# Designing a nanobody against a LAMTOR4 homolog

The target is the Ragulator complex protein LAMTOR4 homolog from Anthozoa.

Target sequence: MAGSTYGLDKIAGVQGYLVVNPDGAVLASSGDLENDEKTAGVIVDMLQTASMIPLSGDSSHSLKRLSVHFGNFVLMATVTNQRIFIVKRPTTETE

Starting nanobody, numbered sequentially along the chain: EVQLVESGGGLVQAGGSLRLSCVASGISSGLFLMAWYRQPPGNERDWVATILDDRTDYADSVKGRFTVSRDNAKNTLYLQMNSLEPEDTATYYCWDFAYDIWGQGTLVTVSS

The two are predicted to dock like this:
């Protein structure tokens, strides 16, 4: 079976990505986000702050997805597998 | 444990159609970034299509003929392949970015 795809494969439609541990360390990166520790840190902080949104009496809800929309690109972040995944993609038309 | 299982491959005549499925188990967060790749006999694995939430992108060689979609309720990724050509013969794999895992693959053979 093929080995790891981080940093070895192109992910078409993705301008860059970051894989970040919850402490903010960049585990992998590519493209426009290559070694972008500042963006990783900002997104981690945003996720931590967003996790503080008070949910009425129910701790089973967890933050799954955060999207930050800019003029010509979007940063999409998700928390899964004990890691934070950040993907930069172009805006779709009409955004 | 997270697994991806592809199915739907088989033998088809040129011009025909097939729909591949990739069932993801053990992923509770929903599907994020997934892709289809294919490996022609004796060649390297090539990218085919990517889905990132609702955005889809395709390799030039399959654009207009292949469509990727997903059913989040079933944690299943699909690849609809139309107007198949002998050059589409390959083992098709699905891949999940967040878990960096591959399925075992499903063989598609297109005869002329």
């Amino acid at each position: 079976m093929a080995g790891s795809t981080y940093g070895l494969d192109k992910i078409a439609g993705v301008q860059g990505y970051l894989v970040v541990n919850p402490d903010g360390a960049v585990l992998a990166s590519s493209g426009d986000l290559e070694n972008d520790e500042k963006t990783a840190g900002v997104i981690v902080d945003m996720l931590q702050t967003a996790s503080m949104i008070p949910l009425s009496g129910d701790s089973s809800h967890s933050l799954k997805r955060l999207s930050v929309h800019f003029g010509n690109f979007v940063l999409m972040a998700t928390v899964t597998n004990q890691r934070i995944f950040i993907v930069k993609r172009p805006t779709t038309e009409t955004e | 444990e997270v697994q991806l299982v592809e199915s739907g491959g088989g033998l088809v005549q040129a011009g025909g159609s097939l729909r591949l499925s990739c069932v993801a188990s053990g992923i509770s967060s929903g599907l994020f970034l997934m892709a289809w790749y294919r490996q022609p006999p004796g060649n390297e694995r090539d990218w085919v299509a990517t889905i990132l939430d609702d955005r889809t992108d395709y390799a030039d060689s399959v654009k207009g003929r292949f469509t990727v979609s997903r059913d989040n309720a079933k944690n299943t990724l699909y690849l609809q392949m139309n107007s198949l050509e002998p050059e589409d013969t390959a083992t098709y794999y699905c891949w999940d970015f967040a878990y960096d895992i591959w399925g075992q693959g499903t063989l598609v053979t297109v005869s002329s």

All structures and changes in binding described here come from computation, not measurement.

## Polar contacts across the binder's loops

What does S29Q/Y99N/D100L do to the starting design, our first reference? Binder Ser29 and Tyr99 hydrogen-bond to target Thr80, and Asp100 to target Thr5.

Result: The candidate underperforms in silico. The pose shifts, and although Leu100 meets target Tyr6, those hydrogen bonds vanish, which may explain the setback.

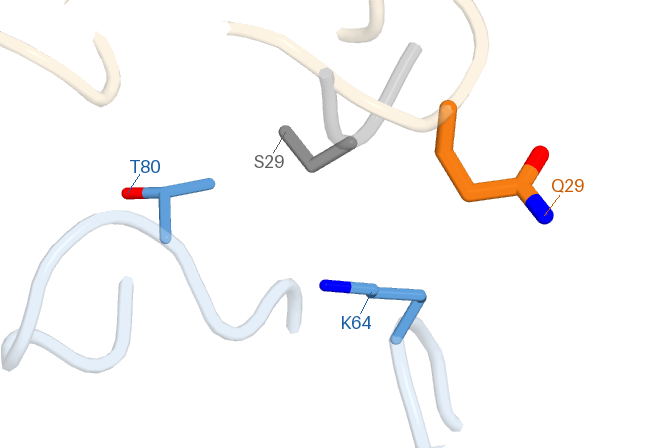
S29Q near target Lys64 and Thr80, with the old side chain gray, the new one orange and the target blue. These views use one predicted model apiece and draw its polar contacts as dashes; the text counts only contacts that most of the models share.

How does D53Q/D57T/D100L fare? In CDR2, Asp53 forms a salt bridge with target Arg65 and Asp57 grazes target Ala12 and Gly13; in CDR3, Asp100 bonds to target Thr5.

Result: The predicted effect is negative. Thr57 bonds to the target's Ala12 backbone and Leu100 reaches target Val19 and Ala28, but neutral Gln53 gives up the salt bridge, a plausible cost.

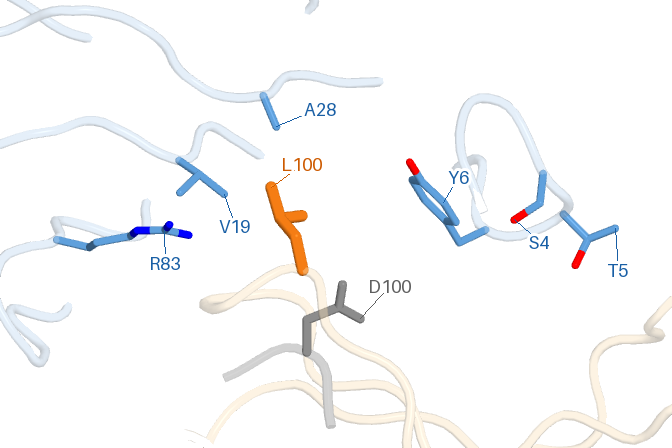
D100L with target Thr5, Tyr6, Val19 and Ala28.

## CDR1, CDR2 and the target's hydrophobic face

What follows from L33F/R55K/D57F? Binder Leu33 touches target Ile11, Arg55 lies against target Pro90 and the like-charged Arg89, and Asp57 makes only glancing contact.

Result: This candidate is inferior by the score. Phe33 reaches target Leu8, Val14 and Val87 as well, Lys55 meets target Thr92, and Phe57 covers target Ala12 and Gly13. Yet binder Ser29, Phe32 and Trp47 lose contacts, so the added bulk may unsettle its neighbors.

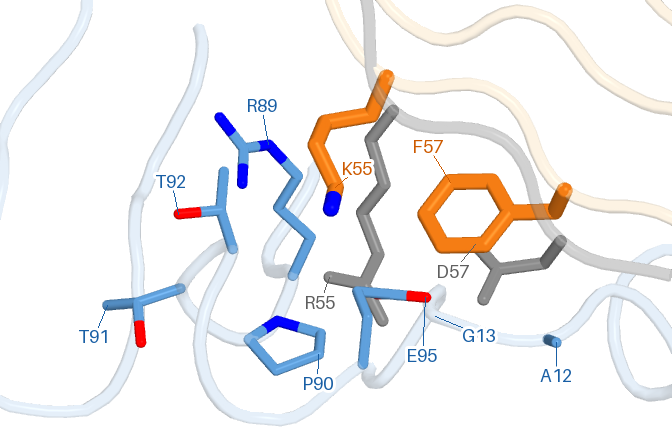
R55K/D57F with target Ala12, Gly13, Arg89, Pro90 and Thr92.

What about F32Y/D57H/Y99F? Binder Phe32 rests on target Arg65, Met76, Thr78 and Val87, Asp57 skims target Ala12, and Tyr99 bonds to target Thr80.

Result: The mutations are predicted to destabilize the complex. His57 and Phe99 touch the target, but Tyr32 holds no lasting contact. Its hydroxyl may suit this largely nonpolar patch poorly, though the mutation is not isolated.

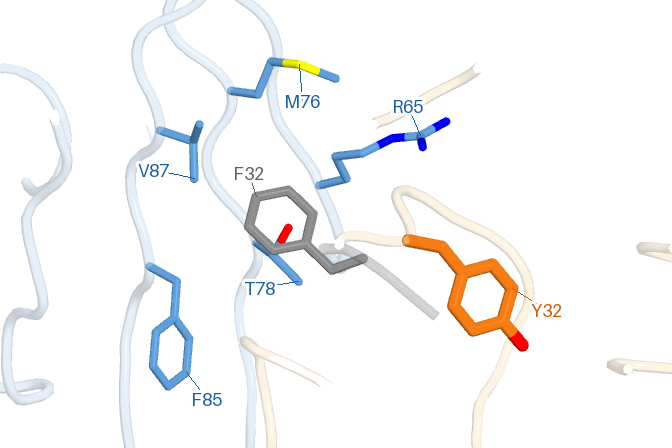
F32Y with target Arg65, Met76, Thr78, Phe85 and Val87.

How does S28K/L33G/L52R compare? Binder Ser28 brushes target Lys64, Leu33 touches target Ile11, and Leu52 sits on target Met76, Val87 and Arg89.

Result: It underperforms by far in silico, with no reliable pose. Removing both leucines while bringing positive charge toward target Arg89 and Lys64 is a likely cause.

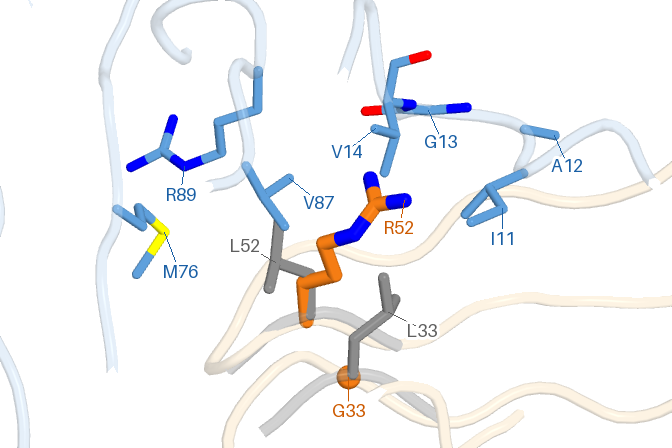
L52R/L33G overlaid on the reference pose, with target Ile11, Met76, Val87 and Arg89.

What happens with S29D/R55Y/D57E? Binder Ser29 bonds to target Thr80, Arg55 sits close to target Arg89, and Asp57 just reaches target Ala12 and Gly13.

Result: The predicted effect is large and positive, and this becomes the reference. Tyr55 lies against target Arg89, Pro90 and Thr92 and hydrogen-bonds to the Gly13 backbone. Asp29 touches target Thr80, Glu57 touches target Gly13, and binder Thr50 gains a bond to the target's Ala12 backbone. Relief of charge repulsion probably helps, but the three mutations share the credit.

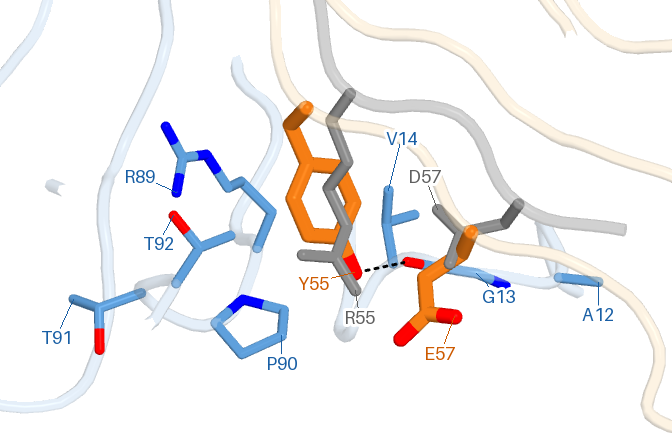
R55Y/D57E with target Ala12, Gly13, Arg89, Pro90 and Thr92.

Where does L33M/Y55K/D100K lead? In the new reference, Leu33 touches target Ile11 and Val87, Tyr55 bonds to target Gly13, and Asp100 bonds to the backbone of target Tyr6 and Gly7.

Result: It is far inferior by the score and adopts a different pose. Met33 moves to target Tyr17 and Phe85, and Lys100 to the target's Ser29 backbone. Lys55 returns positive charge to target Arg89's vicinity, probably a liability.

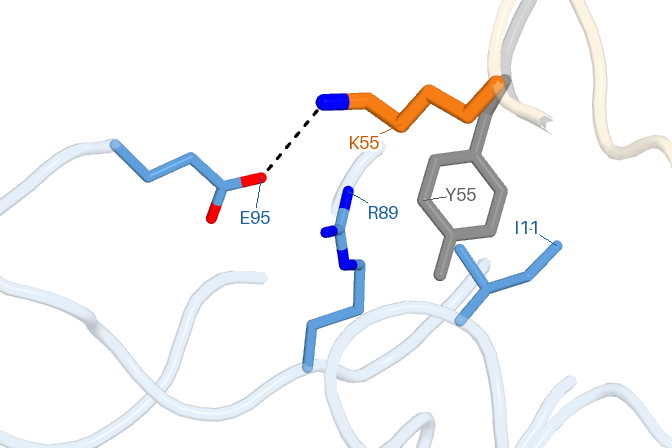
Y55K with target Ile11, Arg89 and Glu95, the old binder overlaid on the new pose.

## CDR3 and the flanks of the interface

What does A98F/Y99Q/D100Y bring? Binder Ala98 touches target Phe85, Tyr99 grazes target Thr80 and Asn81, and Asp100 holds the target's Tyr6 and Gly7 backbone.

Result: The predicted effect is strongly negative, and no convincing pose emerges. The new rings may crowd CDR3 while Asp100's hydrogen bonds are forfeited.

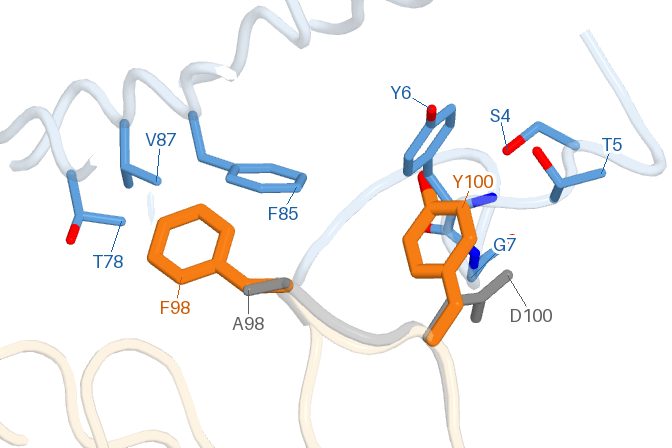
D100Y/A98F overlaid on the reference pose, with target Tyr6, Gly7, Thr78 and Phe85.

And Y99M alone? Binder Tyr99 has only slight contact with target Thr80 and Asn81.

Result: The candidate is level with the reference in silico and is not kept. Met99 merely brushes target Tyr6, while its CDR3 neighbors gain contacts with target Ser4 and Tyr6. This side chain seems to contribute little here.

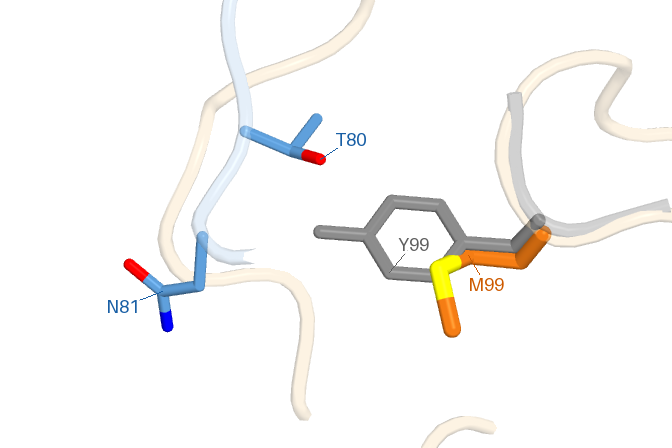
Y99M with target Thr80 and Asn81.

How does S28T/Y55G/T56I perform? Binder Ser28 and Thr56 have no persistent target contact, while Tyr55 spans target Gly13, Arg89, Pro90 and Thr92.

Result: It is predicted to destabilize the complex greatly, and the pose is uncertain. Losing the tyrosine is the likeliest reason, since glycine supplies neither ring nor hydroxyl.

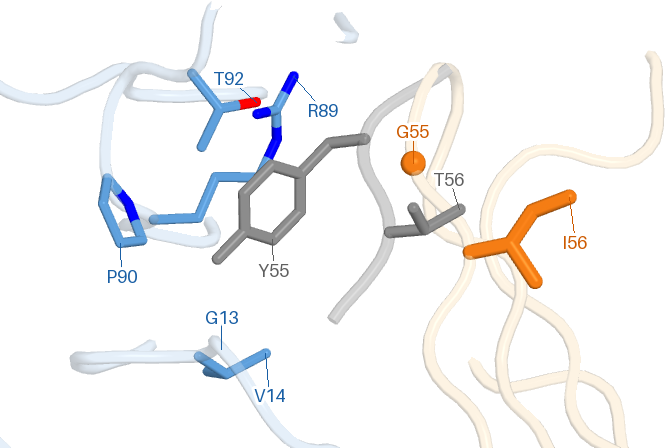
Y55G/T56I with target Gly13, Arg89, Pro90 and Thr92.

## Side chains facing the target's strands

What comes of D29I/L31Y/F32R? In CDR1, Asp29 touches target Thr80, Leu31 skims target Arg65, and Phe32 covers target Arg65, Met76, Ala77, Thr78, Phe85 and Val87.

Result: The candidate underperforms heavily in silico, without a dependable pose. Arg32 would place a charge on a largely hydrophobic surface beside target Arg65, which probably contributes.

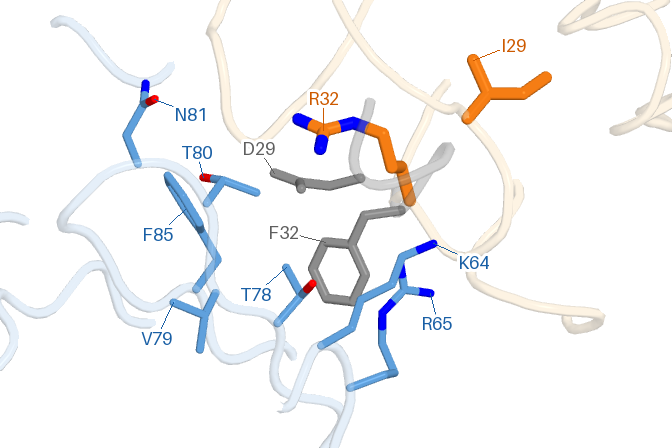
F32R/D29I overlaid on the reference pose, with target Arg65, Thr78, Thr80 and Phe85.

What does A98Y do by itself? The small binder Ala98 sits against target Phe85.

Result: It is far inferior by the score. Tyr98 touches target Phe85 and hydrogen-bonds to target Thr78, but binder Phe32 loses target Ala77 and Thr78, and Asp29 loses target Thr80. The ring seems to compete with CDR1 for space.

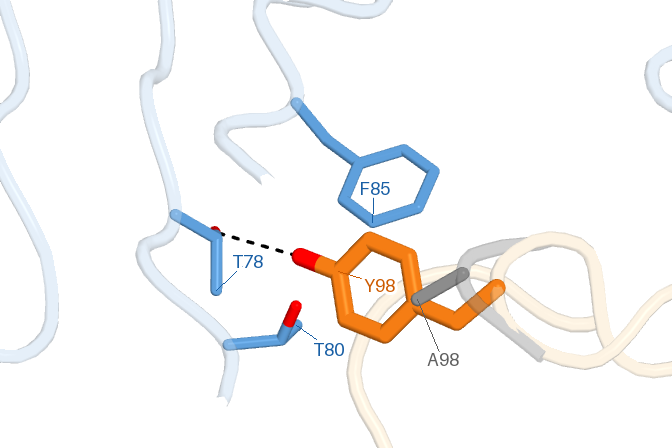
A98Y with target Thr78, Thr80 and Phe85.

How about L33I, a swap between isomers? Binder Leu33 contacts target Ile11 and Val87.

Result: The predicted effect is large and negative. Ile33 keeps target Val87 but loses Ile11, and binder Phe32 and Phe97 also shed contacts. Hydrophobicity hardly changes, so side-chain shape is probably what matters.

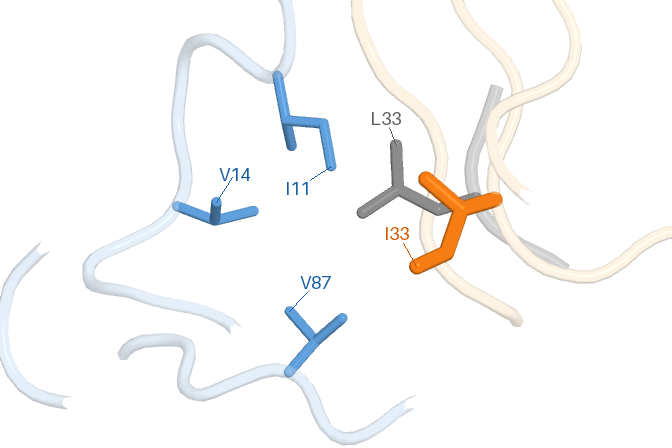
L33I with target Ile11, Val14 and Val87.

How does L31M/L33P/Y55E compare? Binder Leu31 grazes target Arg65, Leu33 bridges target Ile11 and Val87, and Tyr55 lies along target Arg89 and Pro90.

Result: It is predicted to destabilize the complex severely, leaving no trustworthy pose. Glutamate might complement target Arg89, but the tyrosine's contacts are sacrificed and proline may distort CDR1.

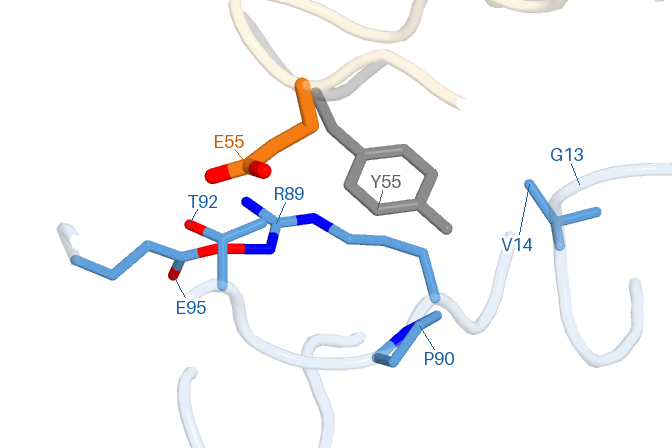
Y55E overlaid on the reference pose, with target Gly13, Arg89, Pro90 and Thr92.

What follows from L52R/Y55K/F97L? Binder Leu52 and Tyr55 both touch target Arg89, and Phe97 nestles among target Ile11, Tyr17, Val19, Phe85 and Val87.

Result: This candidate underperforms by a wide margin in silico, and its pose is unresolved. Positive charges near target Arg89 and a smaller side chain in the hydrophobic cluster could each contribute.

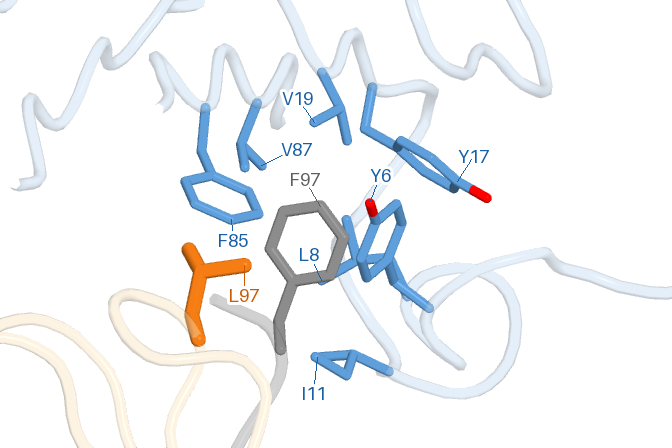
F97L with target Ile11, Tyr17, Val19, Phe85 and Val87.

What is the effect of A98P? Binder Ala98, in CDR3, touches target Phe85.

Result: The candidate is superior by the score and becomes the reference. Pro98 keeps target Phe85, adds target Thr80, and hydrogen-bonds through its backbone to target Tyr6. Its compact ring may fill the space and stiffen the loop without the crowding suspected for aromatics.

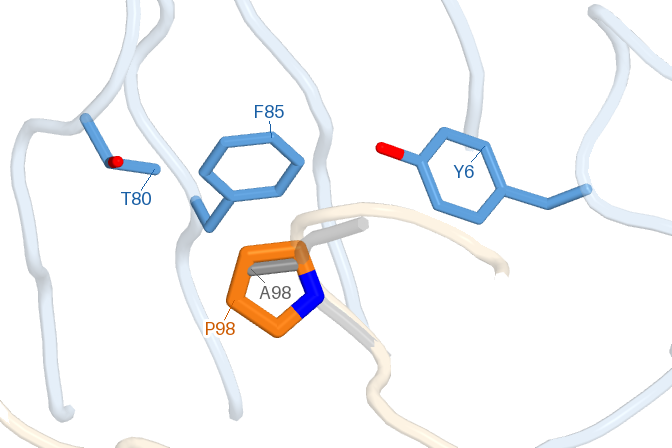
A98P with target Tyr6, Thr80 and Phe85.

What does L52F do on this background? Binder Leu52 rests on target Met76 and Val87.

Result: The predicted effect is strongly negative. Phe52 adds target Val14 and Arg89, but binder Leu33 loses target Val14 and Tyr37 loses target Leu8. The larger ring may displace well-fitted neighbors.

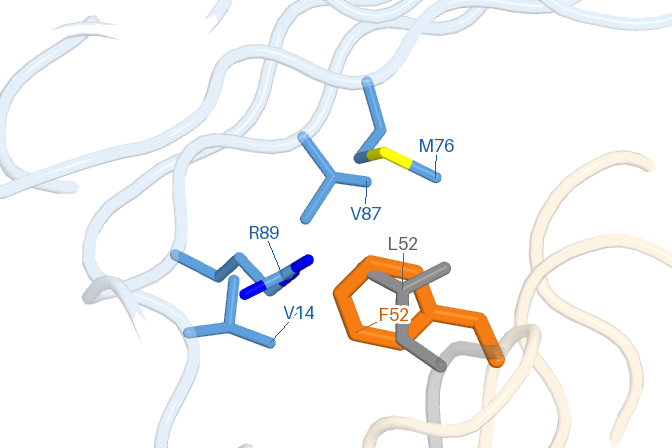
L52F with target Val14, Met76, Val87 and Arg89.

## The whole interface

The best design carries S29D/R55Y/D57E/A98P. It far outperforms the start in silico, and its interface is predicted with confidence.

Final sequence: EVQLVESGGGLVQAGGSLRLSCVASGISDGLFLMAWYRQPPGNERDWVATILDDYTEYADSVKGRFTVSRDNAKNTLYLQMNSLEPEDTATYYCWDFPYDIWGQGTLVTVSS

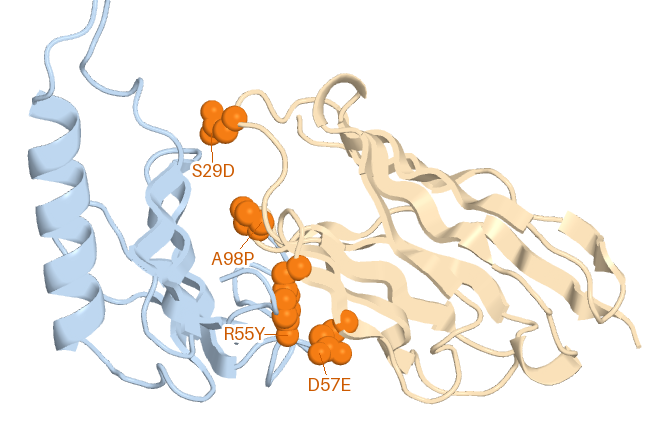
The final complex, with the target pale blue, the binder pale orange and the mutated side chains as orange spheres.

What does this target want from a binder? The predictions favor a closely fitted hydrophobic core: binder Phe32 and Phe97 on the strand surface around target Phe85 and Val87, Leu33 against target Ile11, and Leu52 against target Met76. Position 98 does best with compact proline, while position 99 accepts either tyrosine or methionine.

Around that core, they favor binder Asp53 paired with target Arg65, Asp100 near target Tyr6, and Tyr55 between target Gly13 and Arg89, together with Asp29 and Glu57. Support for these comes only from combined mutations.

They disfavor positive charge near target Arg65 or Arg89, aromatic bulk at binder positions 52 and 98, and even an isomer of Leu33. In these models, a side chain's new contacts seldom pay off when its neighbors lose theirs.